# Tuning a minibinder against a PX domain-containing protein

The target is a PX domain-containing protein from Heterotrichida.

Target sequence: MELFIPSSQQVREGGKSYYVYKVEVRFAGWKNTLEKRYSEFLELHRVMKLLRRALHSPLPHFPGQHIWKQITGGLSDEDVEERRIELQNYMQALINSECAKNSTYFPEFVNLPENIRELWRTS

Starting minibinder: DEEEDEDDEDDEDAEDELAEILASASRDMLIELLRDLMNAARQNGKASSRSIRKMIRIIIRYLLRNDQ

Co-folded model of the target and the binder:
């Protein structure tokens, strides 16, 4: 499986603003493009941490929440770009992990079709 | 190496992570998490799965209480 996070985009809805990250996935002739927020990656990571405990298998580094910067006015464009790169590195390592391959949650996160999930788990 | 202290700390951390997941995850995501934890518990045997069984019970209780 190949995964890239080539870009981010700011979304403004009502008085709220947040970033979405474009995720591109390719595997076994299948492709998909989806948009995910940082909070969705954080939820994935929380689930992976539970599986890490269950399987005693390591996880890659996950980028921090920048809580201080969120309190003081949000992330800069440079912070968002750094986070994009870190999320890409995390996801590229995660697709090879025992935790992801023993989960139903990860293939659902990227919408991997069921007919190729076993091919990915054994690859 | 020093897994015994981490086991106690892992139990507390696991409950905190689970509480955050329960607060935000959909019913369908919780059902998938439940399946994954049950499969992981089978792979690792009884001795290493006490905290997993606790998490499984918490998720089941939450799903039954919030079943619509």
């Amino acid at each position: 499986m190949e995964l890239f996070i080539p870009s981010s985009q700011q979304v403004r809805e009502g008085g709220k603003s947040y970033y979405v990250y474009k995720v591109e996935v390719r595997f076994a002739g299948w492709k998909n493009t989806l948009e995910k927020r940082y909070s969705e990656f954080l939820e994935l990571h929380r689930v992976m941490k539970l599986l890490r405990r269950a399987l005693h298998s390591p996880l890659p580094h996950f980028p921090g929440q920048h809580i201080w910067k969120q309190i003081t006015g949000g992330l800069s464009d440079e912070d968002v770009e750094e986070r994009r790169i870190e999320l890409q590195n995390y996801m590229q390592a995660l697709i090879n992990s025992e935790c992801a391959k023993n989960s139903t949650y990860f293939p659902e996160f990227v919408n991997l079709p069921e007919n190729i999930r076993e091919l990915w788990r054994t690859s | 190496d020093e897994e015994e202290d981490e086991d106690d700390e892992d139990d507390e951390d696991a409950e905190d992570e689970l509480a955050e997941i329960l607060a935000s995850a959909s019913r369908d995501m919780l059902i998938e998490l439940l399946r994954d934890l049950m499969n992981a518990a089978r792979q690792n045997g009884k001795a290493s799965s006490r905290s997993i069984r606790k998490m499984i019970r918490i998720i089941i209780r939450y799903l039954l209480r919030n079943d619509q």

Every structure and outcome here comes from computational prediction of the binding interface, with nothing measured in the lab.

1. The first mutant is L33E, in the binder's second helix, where Leu33 grazes the target's Val47 and Leu50. Predicted affinity falls far below that of the starting sequence, which remains our working design. The mutant cannot be placed reliably on the target, plausibly because a charged side chain is costly to bury beside hydrophobic ones.

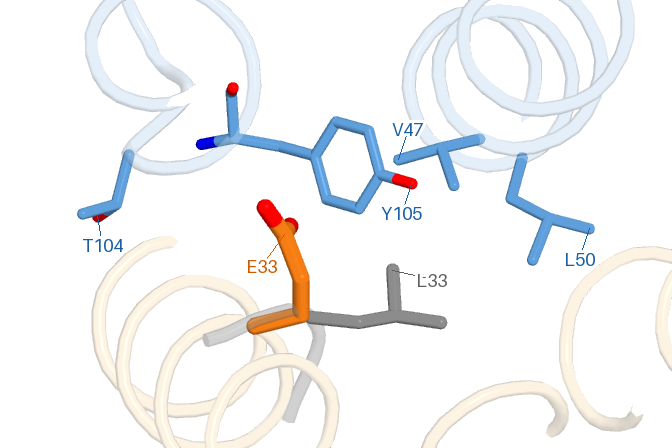
L33E overlaid on the starting pose near target Val47, Leu50, Thr104 and Tyr105, with the old side chain gray, the new one orange and target residues blue. Dashes in these pictures mark polar contacts in a single prediction; only those that persist from model to model count as bonds in the text.

2. A40I replaces a second-helix alanine that rests against the target's Leu55. The predicted binding verdict is favorable, and A40I joins the working design. Ile40 meets the same leucine, probably covering it more fully. The first helix also adjusts: Leu18 reaches target Leu50, Glu17 trades a salt bridge with target Arg46 for one with Arg53, and Asp10 and Ala14 ease away from Arg53.

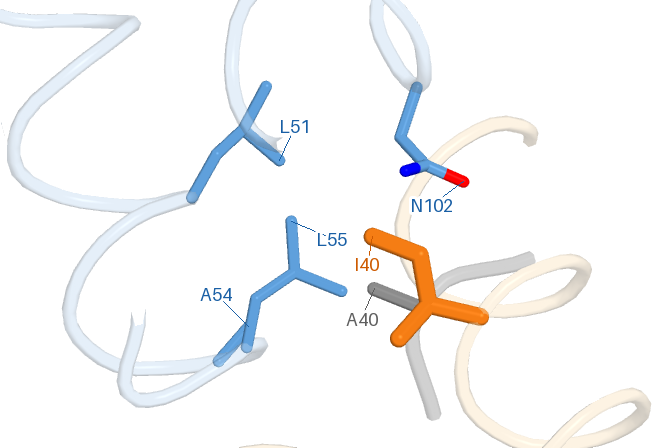
A40I beside target Leu51, Ala54, Leu55 and Asn102.

3. A14I enlarges a first-helix alanine that only brushes the target's Arg53. Versus the working design, this mutant is predicted to be the stronger binder, so the swap stays. Ile14 now lies against Arg53. Arginine has a hydrocarbon stretch beneath its charged tip, which likely makes it a good partner for isoleucine.

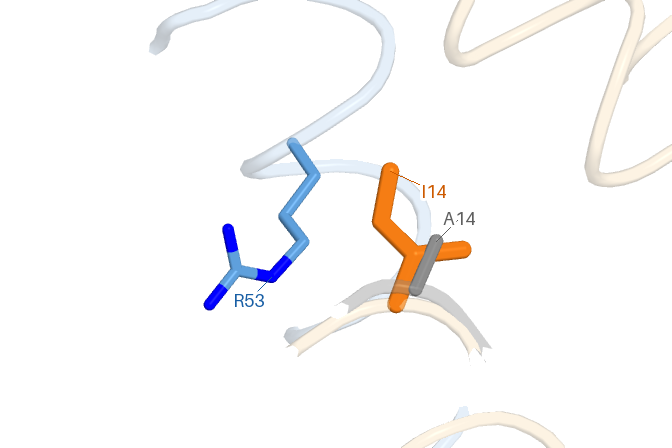
A14I beside target Arg53.

4. D13E/M29I changes Asp13, which forms a salt bridge with target Arg53, and Met29, which contacts target Glu43, Val47 and Tyr105. The modelled complex is tighter, and both swaps carry forward. Glu13 keeps the bridge and Ile29 retains only Tyr105, while binder Ile21 picks up target Val47 and binder Leu33 meets target Leu51. A shorter residue at 29 may let its neighbors settle closer, but neither swap can be credited alone.

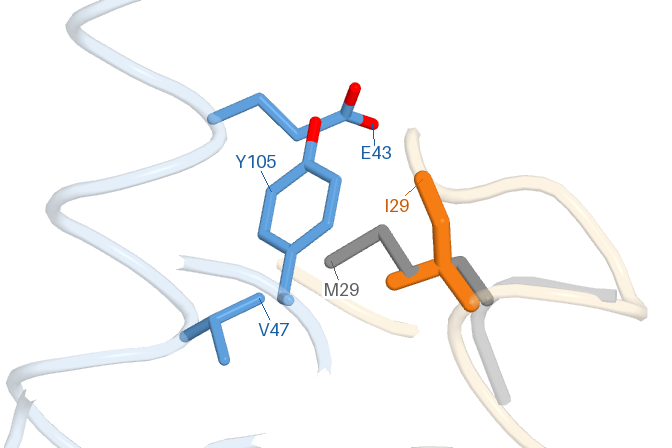
M29I with target Glu43, Val47 and Tyr105.

5. S26F/L33M alters Ser26, a loop residue just within reach of target Glu43, and Leu33, which sits against target Leu51. This entry is a large predicted regression from the working design. Phe26 finds no lasting partner, Met33 shifts to target Val47 and Leu50, and binder Ile21 loses Val47. Disturbed hydrophobic packing is a reasonable explanation, though the loop swap could also contribute.

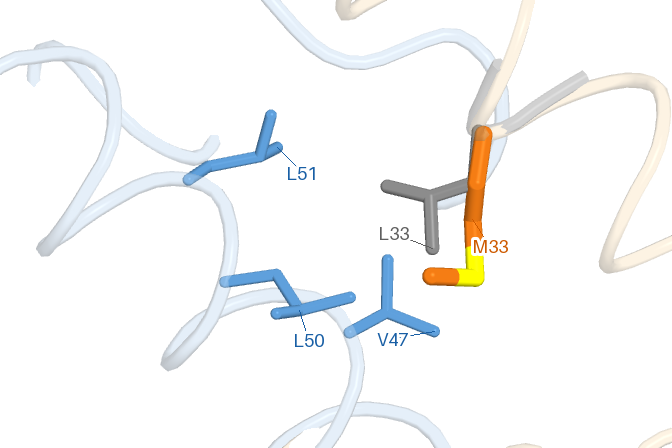
L33M with target Val47, Leu50 and Leu51.

6. I21V/S48N trims Ile21, which touches target Arg46, Val47 and Leu50, and replaces Ser48, a loop residue with no regular target partner. Computed affinity is on par with the working design, which stays as it is. Val21 reaches the same residues and Asn48 remains unengaged, suggesting that a slightly smaller hydrophobic side chain suffices at 21.

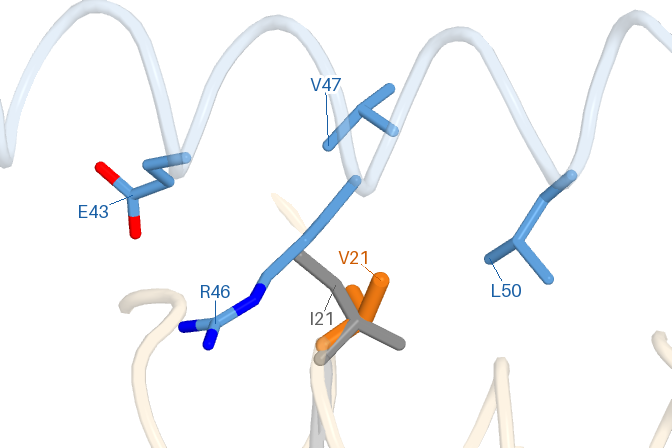
I21V with target Glu43, Arg46, Val47 and Leu50.

7. E20P/S26E changes Glu20, which forms salt bridges with target Arg46 and Lys49, along with Ser26 near target Glu43. The predicted verdict on binding is unfavorable, and the pair is dropped. Pro20 still touches Arg46 but loses the bridges, and Glu26 makes no stable contact. Lost charge pairing and proline's strain on the first helix may both matter, as may an acid placed near Glu43.

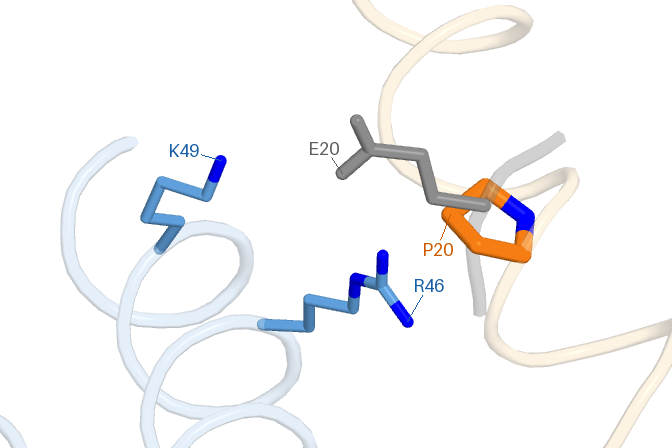
E20P beside target Arg46 and Lys49.

8. D10E lengthens a first-helix aspartate that skims the target's Arg53. Versus the working design, the mutant is expected to bind about equally well, and it is not adopted. Glu10 is just as marginal a contact, so the extra reach seems to add little.

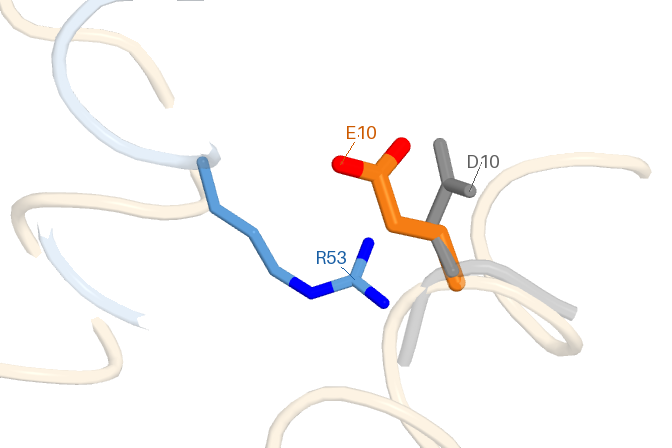
D10E near target Arg53.

9. I29Y puts an aromatic ring in place of Ile29, which leans on the target's Tyr105. The complex is predicted to be far looser, so isoleucine stays. Tyr29 adds contact with target Val47 and a backbone hydrogen bond with Tyr105. However, binder Leu33 moves from target Leu51 to Leu50, and binder Glu32 loses target Thr104. The ring probably gains its contacts by displacing its neighbors.

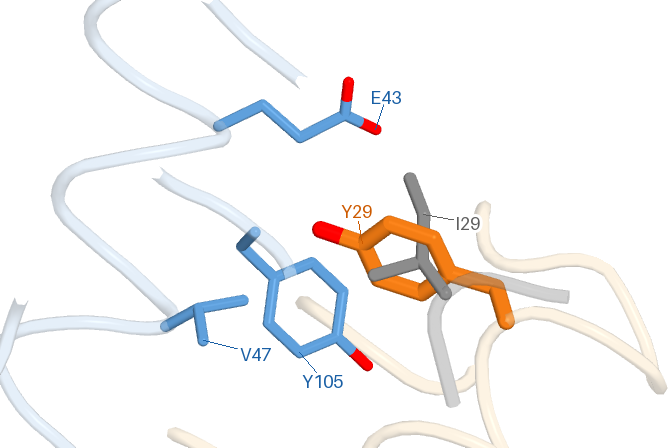
I29Y with target Glu43, Val47 and Tyr105.

10. N44E/I52P swaps Asn44, which has no consistent target contact in the working design, and Ile52, which rests on target Ala54. It goes down as a predicted regression and is discarded. Pro52 still meets Ala54 and Glu44 stays unengaged. Binder Lys46 gains a salt bridge to target Glu98, and binder Ser49 a hydrogen bond to target His56. Proline may distort the third helix enough to outweigh these, although the swaps are not tested separately.

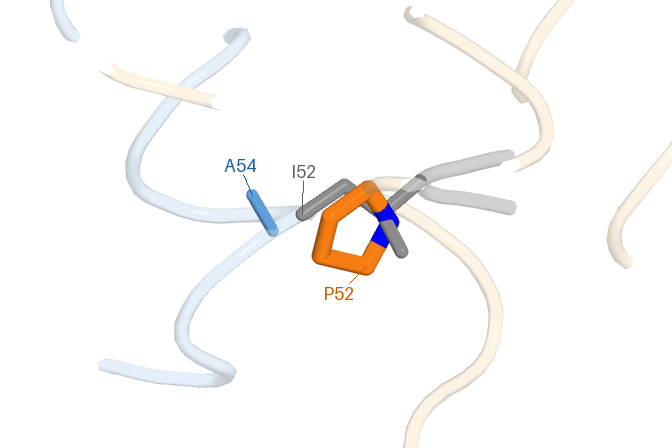
I52P beside target Ala54.

11. D28R reverses the charge of a second-helix residue that has no steady hold on the target. In silico, affinity is level with the working design, which keeps Asp28. Arg28 only grazes target Glu108, presumably too loosely for the opposite charges to help.

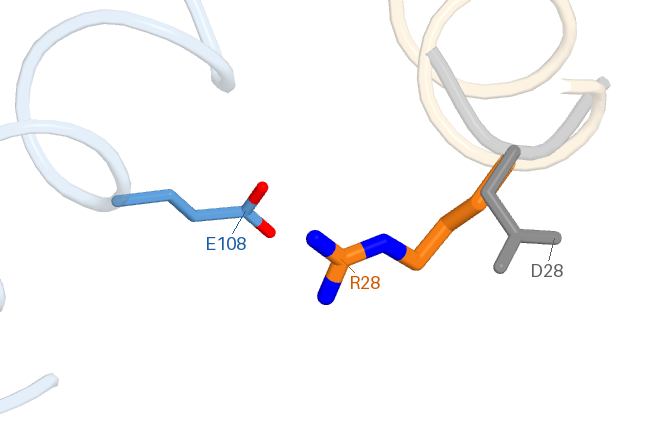
D28R near target Glu108.

12. E17I/I21S changes the middle of the first helix. Glu17 lies against target Lys49 and forms salt bridges with Arg52 and Arg53, while Ile21 covers target Arg46, Val47 and Leu50. The computed binding verdict is strongly unfavorable, and neither swap is kept. Ile17 has no lasting contact, Ser21 merely brushes target Glu43 and Arg46, and binder Glu20 loses its bridge to Lys49. Losing charge pairing and hydrophobic cover together likely explains the drop.

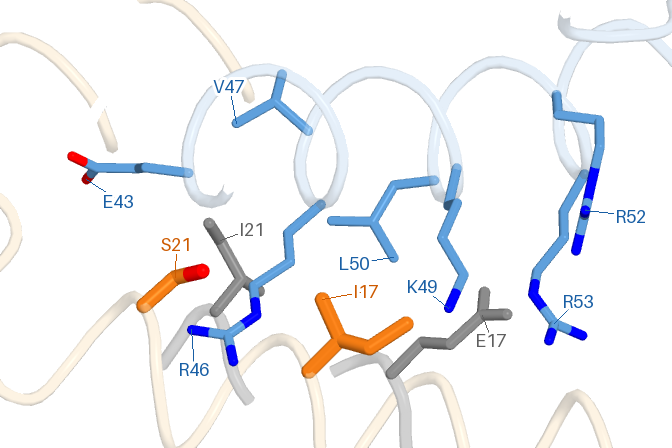
E17I/I21S with target Arg46, Val47, Lys49, Leu50, Arg52 and Arg53.

13. S24T adds a methyl group to a first-helix serine in light contact with target Glu43 and Arg46. The mutant is predicted to be as good a binder as the working design, which is retained. Thr24 makes the same faint contacts, as might be expected at the rim of an interface.

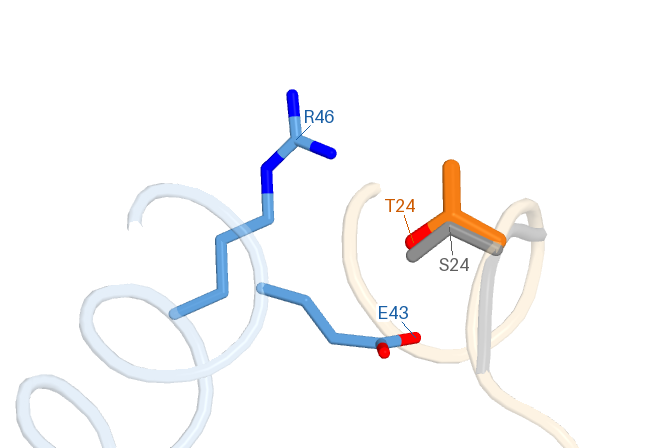
S24T near target Glu43 and Arg46.

14. A41Y replaces a second-helix alanine that does not engage the target. The modelled complex is about as tight as before, and Ala41 stays. Tyr41 finds no partner either, so its bulk probably sits clear of the interface.

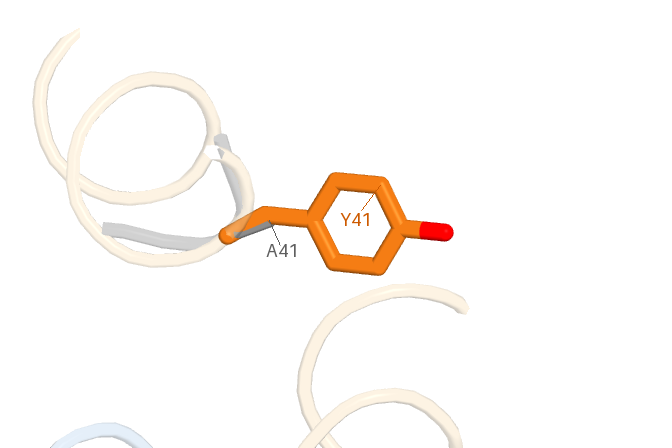
A41Y, with no target residue close enough to draw.

15. E17A shortens Glu17, the binder's partner for target Lys49, Arg52 and Arg53. The result is a large predicted step back from the working design. Ala17 barely reaches target Leu50, and binder Ile21 and Leu33 lose target Val47 and Leu51, respectively. With this position changed alone, it appears that the glutamate's salt bridges both attract the target and help seat the hydrophobic residues.

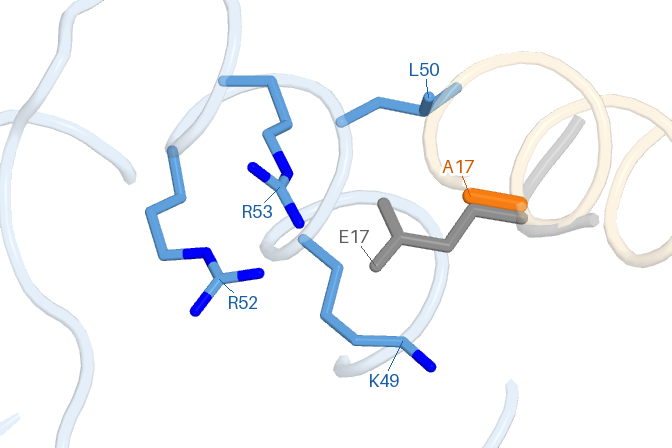
E17A with target Lys49, Leu50, Arg52 and Arg53.

16. E32M removes the charge from Glu32, which touches target Thr104 and sits near the similarly charged target Glu108. Computed affinity roughly matches the working design, so the swap is left out. Met32 contacts target Thr104, Tyr105 and Glu108, but binder Glu17 loses its bridge to target Arg52, and binder Met55 slips off target Arg53. The gains and losses may cancel.

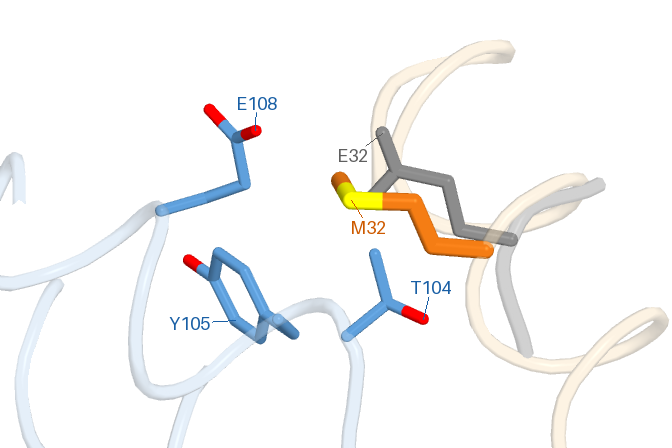
E32M with target Thr104, Tyr105 and Glu108.

17. D36S shortens Asp36, which nestles against target Ser103 and Thr104 and hydrogen-bonds to the latter's backbone and side chain. The predicted verdict is sharply unfavorable, and Asp36 stays. Ser36 keeps the hydrogen bonds, but both it and binder Glu32 lose their packing against Thr104, though Glu32 gains hydrogen bonds there. Binder Leu33 also leaves target Leu51. A small, neutral hydroxyl is probably a poorer anchor here than a carboxylate.

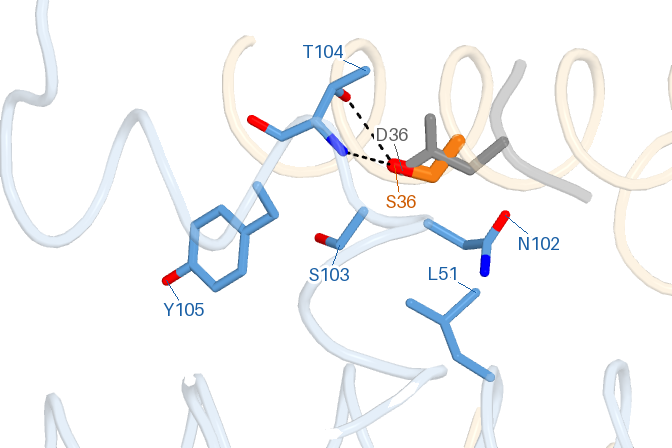
D36S with target Leu51, Asn102, Ser103, Thor104 and Tyr105.

18. L33W places tryptophan where Leu33 meets the target's Leu51. Versus the working design, the mutant is predicted to be a much weaker binder, and it is set aside. No dependable bound arrangement emerges, so there are no contacts to read. The ring is likely too large, and the glutamate and methionine mutants also suggest a site suited to leucine's shape and nonpolar character.

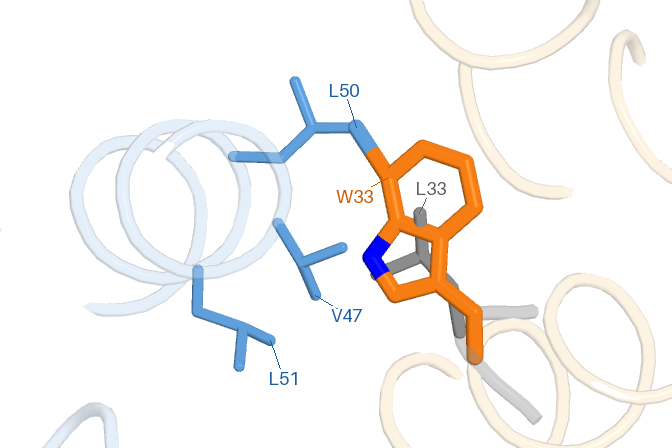
L33W with target Val47, Leu50 and Leu51.

The best design overall is mutant 4, which carries D13E/A14I/M29I/A40I. Its interface is modelled with confidence, and it is predicted to bind far better than the start.

Final sequence: DEEEDEDDEDDEEIEDELAEILASASRDILIELLRDLMNIARQNGKASSRSIRKMIRIIIRYLLRNDQ

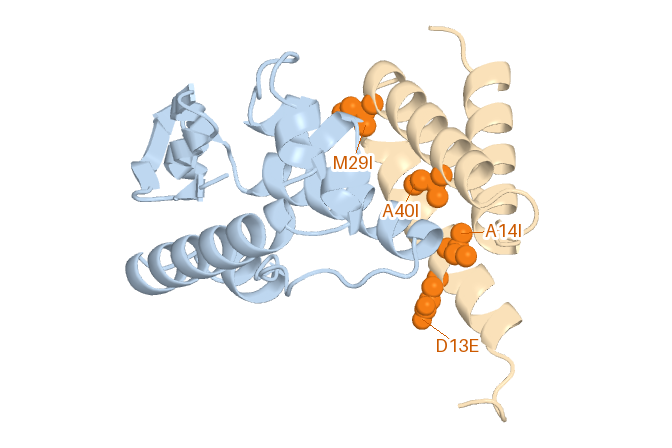
The final complex, with the target pale blue, the binder pale orange and side chains that differ from the start as orange spheres.

The predictions favor a binder that offers acids to the target's basic residues and well-fitted aliphatic side chains to the hydrophobic surface beside them. On the binder's first helix, Glu13, Glu17 and Glu20 pair with the target's Arg46, Lys49, Arg52 and Arg53, with the clearest evidence for Glu17. Isoleucine at binder position 14 adds packing against Arg53, and isoleucine or valine at 21 covers target Val47 and Leu50.

On the second helix, the predictions favor a compact residue such as Ile29 against target Tyr105, Leu33 against target Leu51, Asp36 hydrogen-bonded to target Thr104, and Ile40 over target Ala54 and Leu55. They argue against charge or extra bulk at binder position 33, tyrosine at 29, and removing the acid at 17 or 36. Serine at 21 and prolines within helices also look risky, though these appear only in paired swaps. Peripheral binder positions 10, 24, 28 and 41 tolerate the swaps tried, with no predicted gain.